Designing an antibody Fv against a Helicobacter DUF7768 domain-containing protein

Target sequence: MEEPKLICYVASPVKNILELENYTPKAWQRVMDMAESGCREVKERGYIPLSPVLLFAKVYCEEKQREEALKDGLALLAKCHCFYEVKSAYKSEGVAKEREVAIDLGLALLN

Starting Fv, numbered sequentially along each chain: VH: QVQLQQPGAELVKPGASVKLSCKASGYTFTSYFMHWVKQRPGRGLEWIGRIYPESGRTAYNEKFKSKATLQVDKPSSTAYMQLSSLTSEDSAVYYCARDGDRPLIPFEYWGQGTTLTVSS VL: QAVVTQESALTTSPGETVTLTCRSSTGAITADSRVNWVQEKPDHLFTGLIGGMSFRVPGVPARFSGSLIGDKAALTITGGQTEDEAIYFCALGYTRHWVFGGGTKLTVL

Backbone model:
Amino acid sequence: MEEPKLICYVASPVKNILELENYTPKAWQRVMDMAESGCREVKERGYIPLSPVLLFAKVYCEEKQREEALKDGLALLAKCHCFYEVKSAYKSEGVAKEREVAIDLGLALLN
Amino acid sequence: QVQLQQPGAELVKPGASVKLSCKASGYTFTSYFMHWVKQRPGRGLEWIGRIYPESGRTAYNEKFKSKATLQVDKPSSTAYMQLSSLTSEDSAVYYCARDGDRPLIPFEYWGQGTTLTVSS
Amino acid sequence: QAVVTQESALTTSPGETVTLTCRSSTGAITADSRVNWVQEKPDHLFTGLIGGMSFRVPGVPARFSGSLIGDKAALTITGGQTEDEAIYFCALGYTRHWVFGGGTKLTVL
């Protein structure tokens, strides 16, 4: 008898990488690579990864729909069981907000 | 190993405040939620609230929002609950309890409880 | 406010299987509900047993199992032992708070 896997929200920076690296195609690739790396780590620990970055990248326009994407991402976070923050040198206001909400919701914070 | 140490008893007068302690050892104090739970004889358990020691962020049962204040002291790995404006209804055993190592396992480790008596 | 209801007392015998239930006043307990079971033994000795619904806390004997039966959470003790005599509480997790049941006193004769 197998227990259902738990869902882990994967938080990673977007805007900070794009702004620091001038919105180049390589900056976008780094954004996607970080999100993917976080999802692989979470999956390897036995969780179902949920990355708003990977999920929303081709559906939401970063310039026009950033606030909508953040709001919808937080709604998804409220459905998750734990929270994983991808380690990076970038300071991300979005990731900091997501972490704050995860704590307020009582989600387990993975290291 | 994980231990949560609480004083055995406190005796206080009505109208006063008290600060109950829970000293943690055997794990990384800042990485786990700490919960507080009230038990009165024959009345089961009531969840009071929780605190995440790394940030100090809290959530409270609405019933206790004006009664209880949760705090931590990171250097001593100690969680505190202050109860204010004490009445006889506050006489109870109060426990601290730590979240488990895996998600969805709250209340894995418990202190032995502090018996609070509010008496004229 | 939600009320979580448990049997007040149950009696069993060594070797028998007993099932304790946990019901919410605000609706059915579902597979996605956060359900936890804790055991209280004499002198305020509390230990966690089950989290999530059915995930056994490491070190808890395999005779303890959690499940969903209809619209209730259940704790089943398969082949109960005399040391299982205790009070068992369920707790339901909501978005920002937890609600405990009144507890079930299990007597093993």
């Amino acid at each position: 008898m197998e227990e259902p896997k738990l869902i882990c929200y994967v938080a990673s920076p977007v805007k900070n990488i794009l702004e620091l690296e001038n919105y180049t195609p390589k900056a976008w690739q780094r954004v996607m690579d970080m999100a993917e790396s976080g999802c692989r780590e979470v999956k390897e620990r036995g969780y179902i990864p949920l990355s708003p970055v990977l999920l929303f990248a081709k559906v939401y326009c970063e310039e026009k729909q950033r606030e909508e994407a953040l709001k919808d991402g937080l709604a998804l976070l409220a459905k998750c069981h734990c929270f994983y923050e991808v380690k990076s040198a970038y300071k991300s206001e979005g990731v900091a907000k997501e972490r704050e909400v995860a704590i307020d919701l009582g989600l387990a914070l993975l290291n | 190993q994980v231990q949560l140490q609480q004083p055995g008893a406190e005796l206080v007068k009505p109208g006063a405040s008290v600060k109950l302690s829970c000293k943690a050892s055997g794990y990384t104090f800042t990485s786990y939620f700490m919960h507080w739970v009230k038990q009165r004889p024959g009345r089961g358990l009531e969840w009071i609230g929780r605190i995440y020691p790394e940030s100090g962020r809290t959530a409270y049962n609405e019933k206790f929002k004006s009664k209880a204040t949760l705090q931590v002291d990171k250097p001593s790995s100690t969680a505190y609950m202050q109860l204010s404006s004490l009445t006889s209804e506050d006489s109870a055993v109060y426990y601290c309890a730590r979240d488990g190592d895996r998600p969805l396992i709250p209340f894995e480790y418990w202190g032995q409880g502090t018996t609070l008596t509010v008496s004229s | 406010q939600a009320v979580v209801t448990q049997e007040s007392a149950l009696t069993t015998s060594p070797g028998e299987t007993v099932t304790l239930t946990c019901r919410s006043s605000t609706g059915a307990i579902t597979a996605d509900s956060r359900v936890n079971w804790v055991q209280e033994k004499p002198d305020h000795l509390f230990t966690g047993l089950i989290g999530g619904m059915s995930f056994r806390v490491p070190g808890v004997p395999a005779r303890f199992s959690g499940s969903l039966i209809g619209d209730k959470a259940a704790l089943t003790i398969t082949g109960g032992q005399t040391e299982d005599e205790a009070i068992y509480f369920c707790a339901l997790g909501y978005t920002r708070h937890w609600v405990f049941g009144g507890g079930t006193k299990l007597t093993v004769l």

All complexes here are computer models, and all binding outcomes are predictions rather than measurements.

1. Heavy-chain F33H + E108Q is expected to help relative to the starting design. In CDR-H1, histidine keeps the phenylalanine's packing against target I103 and G106, and its polar ring adds a hydrogen bond to the target L107 backbone. Heavy-chain R50 also gains contact with target G106, and light-chain R96 with target L105. Position 108 makes no lasting contact either way, which suggests histidine as the cause without proving it. This variant becomes the template, the running best on which trials are built.

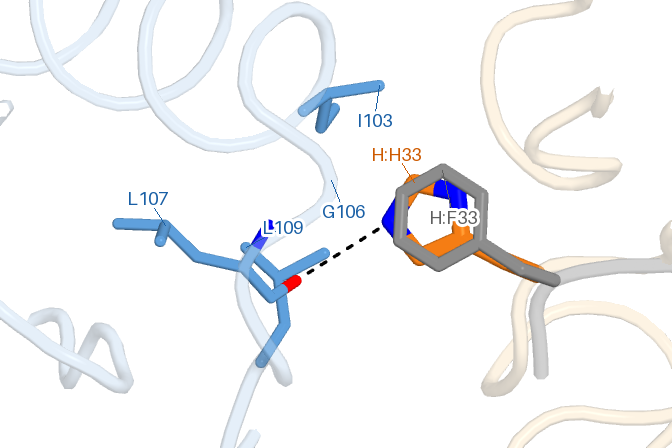
Heavy-chain F33H near target I103, G106 and L107, with the old side chain gray, the new one orange and the target blue. Each close-up shows one of several predicted models, with close polar atoms joined by dashes; some don't hold up in repeat predictions, and the text doesn't count them.

2. Heavy-chain S55M + light-chain R96N is expected to hurt badly. Methionine in CDR-H2 packs against target I103, which serine only grazed, while the shorter asparagine in CDR-L3 gives up target L105. Heavy-chain H33 stops packing on target I103, and its hydrogen bond moves from the target L107 backbone to that of I103. The new contact may therefore come at a neighbor's expense.

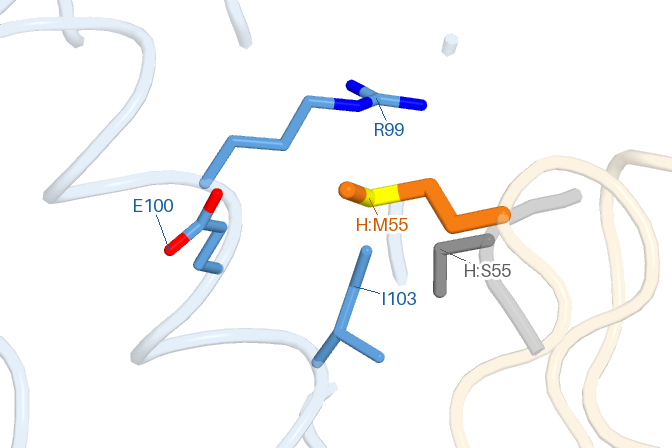
Heavy-chain S55M beside target R99, E100 and I103.

3. A large setback is expected from heavy-chain R102Y + L104I, both in CDR-H3. In the template, R102 only brushes target E3, while L104 rests against target L6 and H81. The variant cannot be placed reliably on the target. Isoleucine branches closer to the backbone than leucine and may fit poorly, though losing the arginine's charge could also matter.

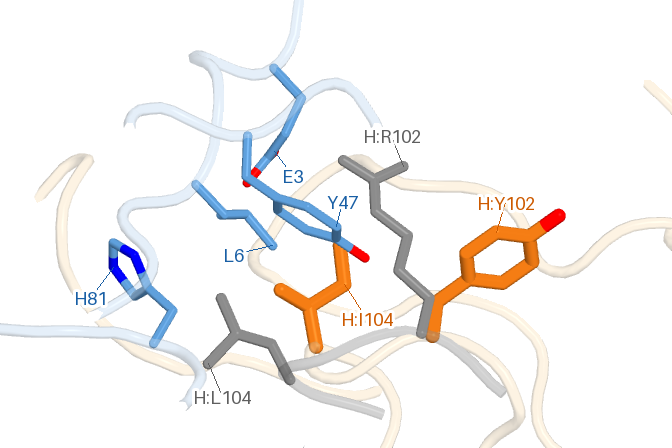
Heavy-chain R102Y + L104I overlaid on the template's pose, near target E3, L6 and H81.

4. Heavy-chain L104P + light-chain G52N is expected to hurt severely, and again no dependable complex emerges. Proline lacks leucine's reach toward target L6 and H81 and constrains the loop. Light-chain G52 has no stable target contact, but replacing a glycine could strain CDR-L2.

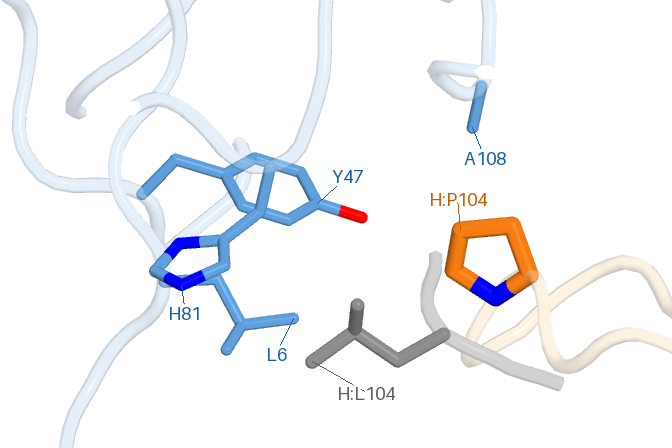
Heavy-chain L104P overlaid on the template's pose, near target L6 and H81.

5. Heavy-chain P106S + light-chain F55I is expected to help. In CDR-L2, isoleucine packs against target E3 and L6, where phenylalanine merely skimmed E3; the smaller hydrophobic side chain may settle more easily there. Heavy-chain position 106 stays out of steady contact but could alter CDR-H3 flexibility. Although heavy-chain R50, heavy-chain P103 and light-chain R96 lose contact with target G106, H81 and L105, respectively, both mutations enter the template.

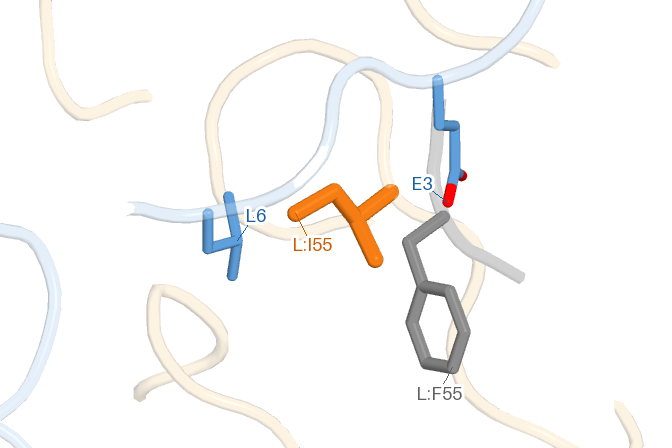
Light-chain F55I with target E3 and L6.

6. With heavy-chain P103R + light-chain I55L, binding is expected to suffer greatly. Heavy-chain P103 nestles among target L6, Y47, C82 and A108, a largely nonpolar patch that seems ill suited to a long, charged arginine. The model finds no convincing arrangement, so whether leucine could preserve light-chain I55's contacts with target E3 and L6 is unknown.

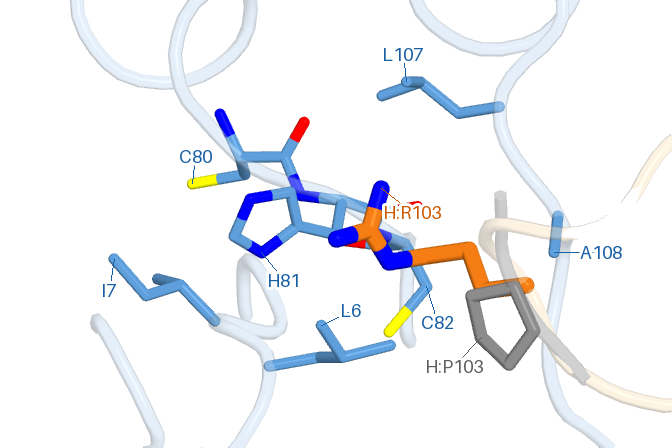
Heavy-chain P103R overlaid on the template's pose, near target L6, C82 and A108.

7. Heavy-chain Y52F + light-chain S54L is expected to make little difference, and the template stays. Phenylalanine in CDR-H2 packs against target I103 and L109 as tyrosine does, suggesting that the hydroxyl is dispensable. Leucine extends serine's faint contact with target E3 across M1 to P4, but only loosely. Heavy-chain H33 loses its hydrogen bond to target L107, so that bond appears not to be essential.

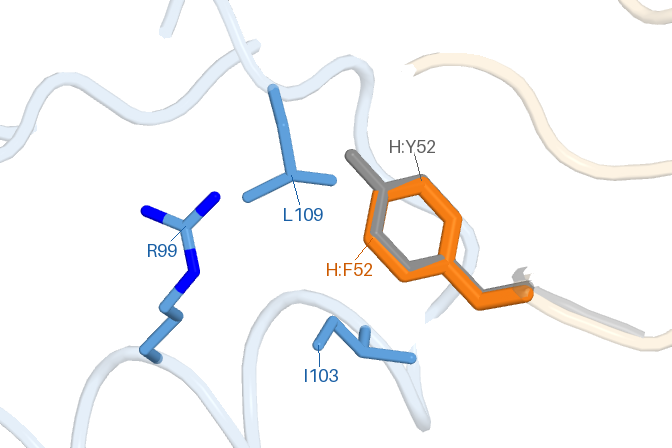
Heavy-chain Y52F with target R99, I103 and L109.

8. Heavy-chain Y52S + S55Y is expected to hurt greatly, leaving the binding position uncertain. Serine removes the ring that covers target I103 and L109, while tyrosine adds bulk where a small serine grazed target I103. An aromatic ring three positions along apparently cannot substitute, and may itself crowd the site.

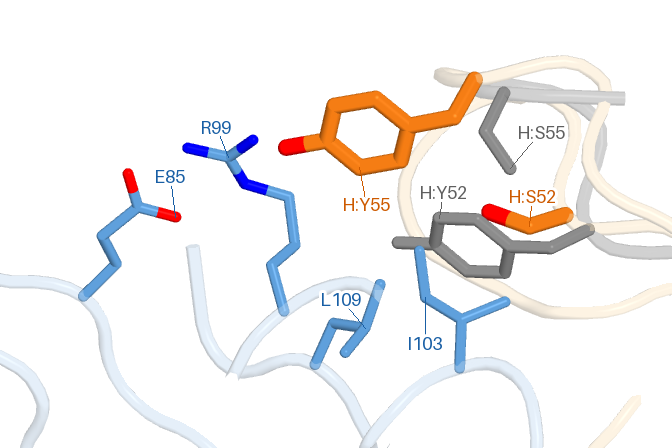
Heavy-chain Y52S + S55Y near target R99, I103 and L109.

9. For heavy-chain H33Q + P103I, the expected harm is large, and no reliable complex is found. Glutamine can form hydrogen bonds but lacks the flat ring that histidine lays against target I103 and G106. Isoleucine stays nonpolar beside target L6, Y47, C82 and A108, yet gives up proline's compact shape and backbone constraint. Either change could be responsible.

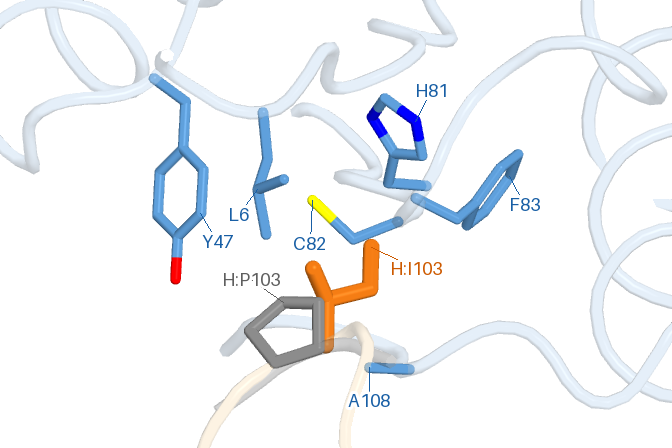
Heavy-chain P103I overlaid on the template's pose, near target L6, Y47, C82 and A108.

10. Heavy-chain R50G + L104F is expected to hurt sharply. Glycine removes the CDR-H2 side chain that hydrogen-bonds to the target D104 backbone, and phenylalanine puts a broad ring where leucine meets target L6 and H81. With two contact sites altered, the model settles on no trustworthy orientation.

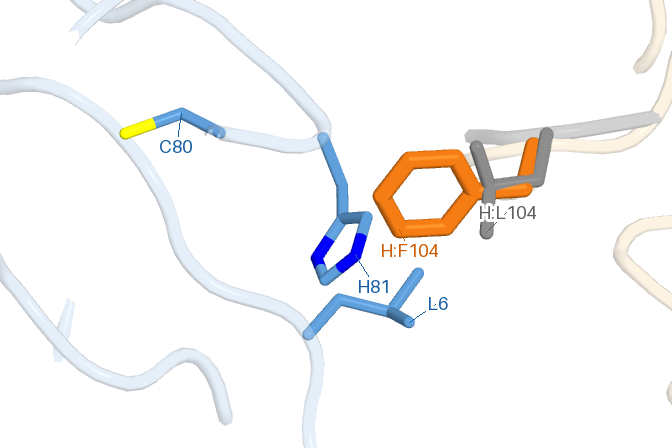
Heavy-chain L104F overlaid on the template's pose, near target L6, C80 and H81.

11. Heavy-chain E54G + R57H is expected to hurt, though less drastically. Both CDR-H2 salt bridges disappear: E54 with target R99, and R57 with target D104. Histidine packs against target I103 and D104 but no longer reaches E100, and heavy-chain H33 loses its bond to target L107. The complex still forms in the model, suggesting that these charge pairs reinforce a fit held by other contacts.

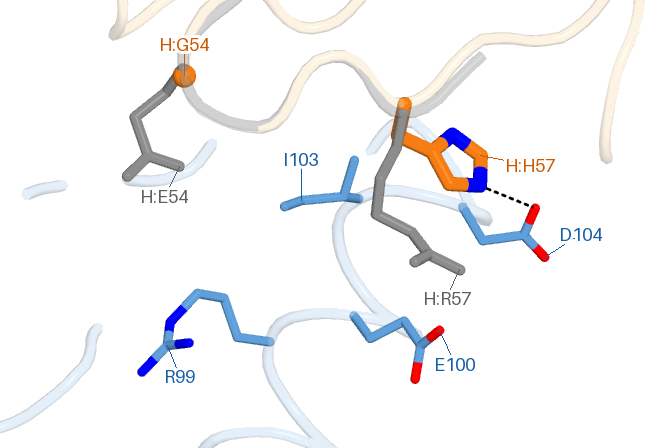
Heavy-chain E54G + R57H with target R99, E100, I103 and D104.

12. Heavy-chain Y52R + R57E is expected to hurt a great deal, and its placement is unresolved. Arginine brings charge to the hydrophobic target pair I103 and L109, in place of a ring. Glutamate replaces the salt-bridge partner of target D104 and probably repels both that residue and target E100.

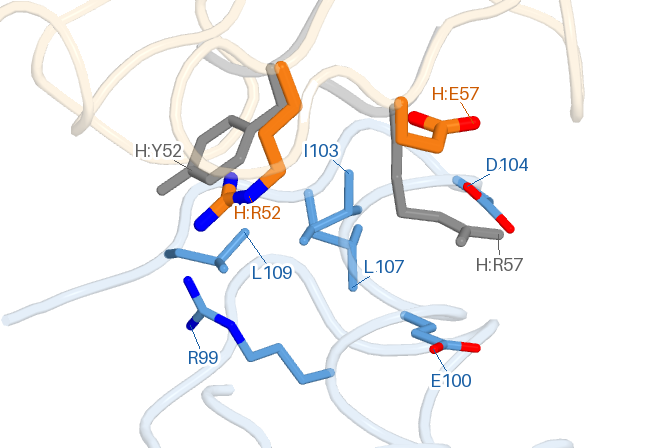
Heavy-chain Y52R + R57E overlaid on the template's pose, near target E100, I103, D104 and L109.

13. Heavy-chain D99S + light-chain R56L is expected to help, and becomes the new template. The old residues, in CDR-H3 and CDR-L2, only brush target G106 and E3, respectively, and neither replacement holds a contact. Instead, light-chain R34 in CDR-L1 gains a hydrogen bond to the target C80 backbone, and heavy-chain R50 again packs on target G106. The benefit seems indirect; perhaps removing the aspartate frees nearby arginines to face the target.

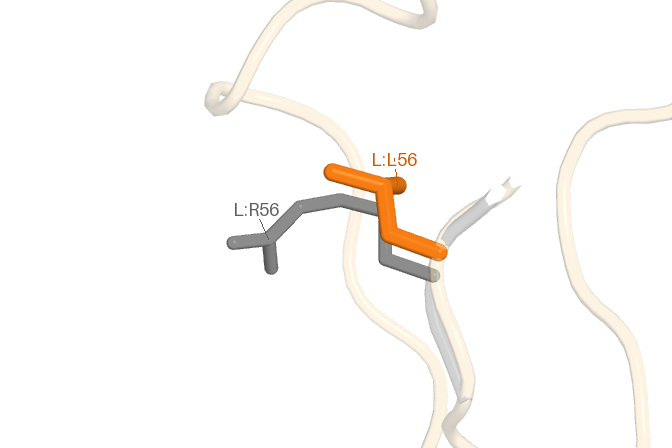
Light-chain R56L, with no target residue close enough to draw.

14. Heavy-chain R50H + R57Y is expected to hurt heavily, and yields no credible complex. In the template, R50 reaches target G106 and the D104 backbone, while R57 packs on target I103 and now forms salt bridges with both E100 and D104. Two largely uncharged rings probably cannot match the arginines' reach and charge along this acidic helix.

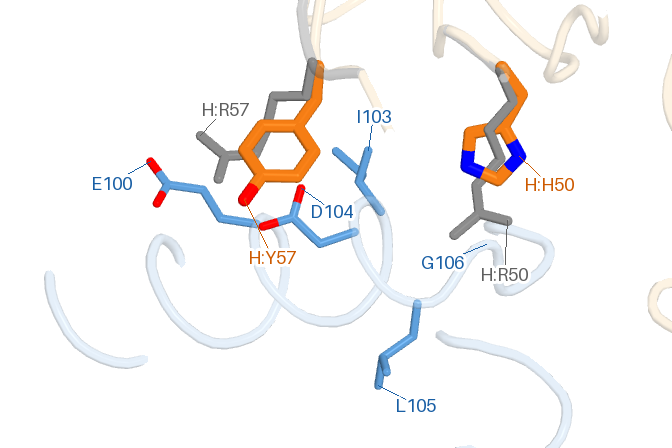
Heavy-chain R50H + R57Y overlaid on the template's pose, near target E100, D104 and G106.

15. Major harm is expected from heavy-chain R50G + T58S, which the model cannot position with confidence. T58 has no regular target contact, and serine is a conservative replacement. The likelier cause is the loss of R50, with its hydrogen bond to the target D104 backbone and its packing on G106.

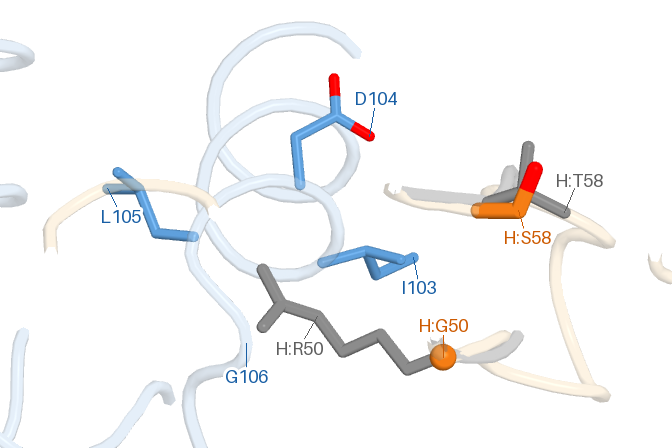
Heavy-chain R50G + T58S overlaid on the template's pose, near target D104 and G106.

16. Heavy-chain R50Y + light-chain R96P is expected to hurt substantially. Tyrosine keeps arginine's contacts and adds a hydrogen bond to the target G106 backbone, while proline grazes target D104 but no longer L105. Heavy-chain P103 and light-chain I55 gain packing on target H81 and L6, respectively. However, light-chain R34 loses its bond to target C80, and heavy-chain H33 shifts as in trial 2, which also replaced light-chain R96. That displacement, or the loss of two positive charges, may outweigh the gains.

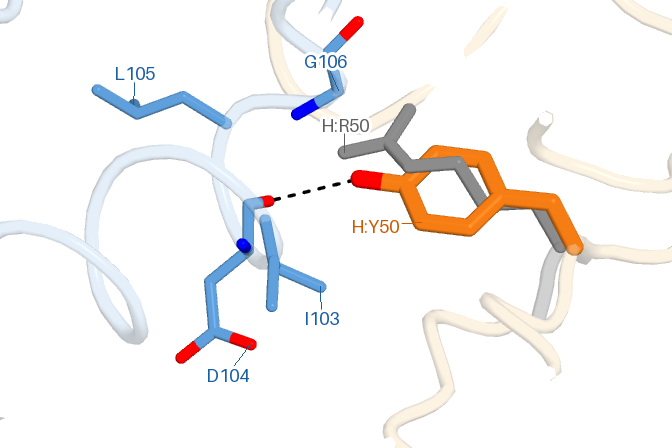
Heavy-chain R50Y with target I103, D104, L105 and G106.

17. Heavy-chain Y52L + S55N is expected to hurt markedly, with no reliable placement. Leucine is hydrophobic but may not span target I103 and L109 as a flat ring does. Asparagine also enlarges the serine beside target I103, so the cause remains ambiguous.

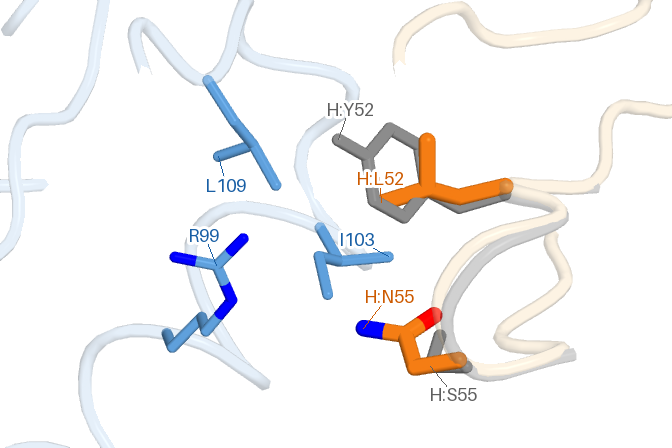
Heavy-chain Y52L + S55N overlaid on the template's pose, near target R99, I103 and L109.

The best design is the template from trial 13, carrying heavy-chain F33H + D99S + P106S + E108Q and light-chain F55I + R56L. Its interface is modeled with confidence, and it is predicted to bind far better than the starting Fv.

Final sequence: VH: QVQLQQPGAELVKPGASVKLSCKASGYTFTSYHMHWVKQRPGRGLEWIGRIYPESGRTAYNEKFKSKATLQVDKPSSTAYMQLSSLTSEDSAVYYCARSGDRPLISFQYWGQGTTLTVSS VL: QAVVTQESALTTSPGETVTLTCRSSTGAITADSRVNWVQEKPDHLFTGLIGGMSILVPGVPARFSGSLIGDKAALTITGGQTEDEAIYFCALGYTRHWVFGGGTKLTVL

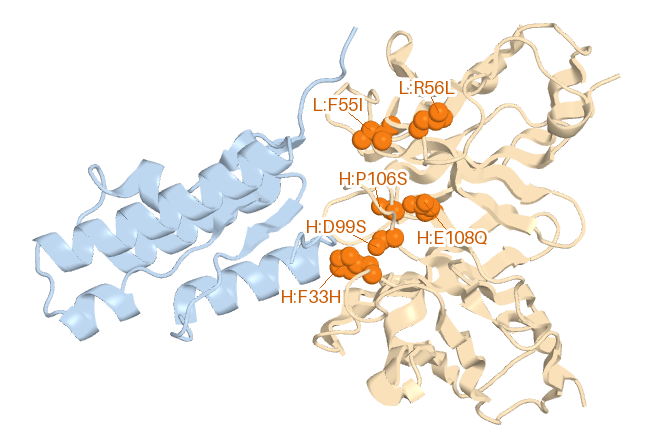
The final complex, with the target pale blue, the Fv pale orange and the mutated side chains as orange spheres.

Because mutations come in pairs, preferences at single positions are inferences. Around target I103, the predictions favor rings: heavy-chain H33, which also meets target G106 and the L107 backbone, and tyrosine or phenylalanine at heavy-chain 52, extending to target L109. The helix's charges suit complementary partners, with heavy-chain E54 facing target R99 and heavy-chain R57 facing target E100 and D104. Heavy-chain R50 and light-chain R34 supply long hydrogen-bond donors to the backbone at target D104 and C80. The patch formed by target L6, Y47, H81, C82 and A108 favors the particular nonpolar shapes of heavy-chain P103 and L104.

The predictions weigh against replacing those two residues, removing the ring at heavy-chain 52, enlarging heavy-chain S55, or giving up the arginines at heavy-chain 50 and 57 and light-chain 96. They favor keeping this core while making modest changes around it, since added contacts may bring no benefit when they displace existing ones.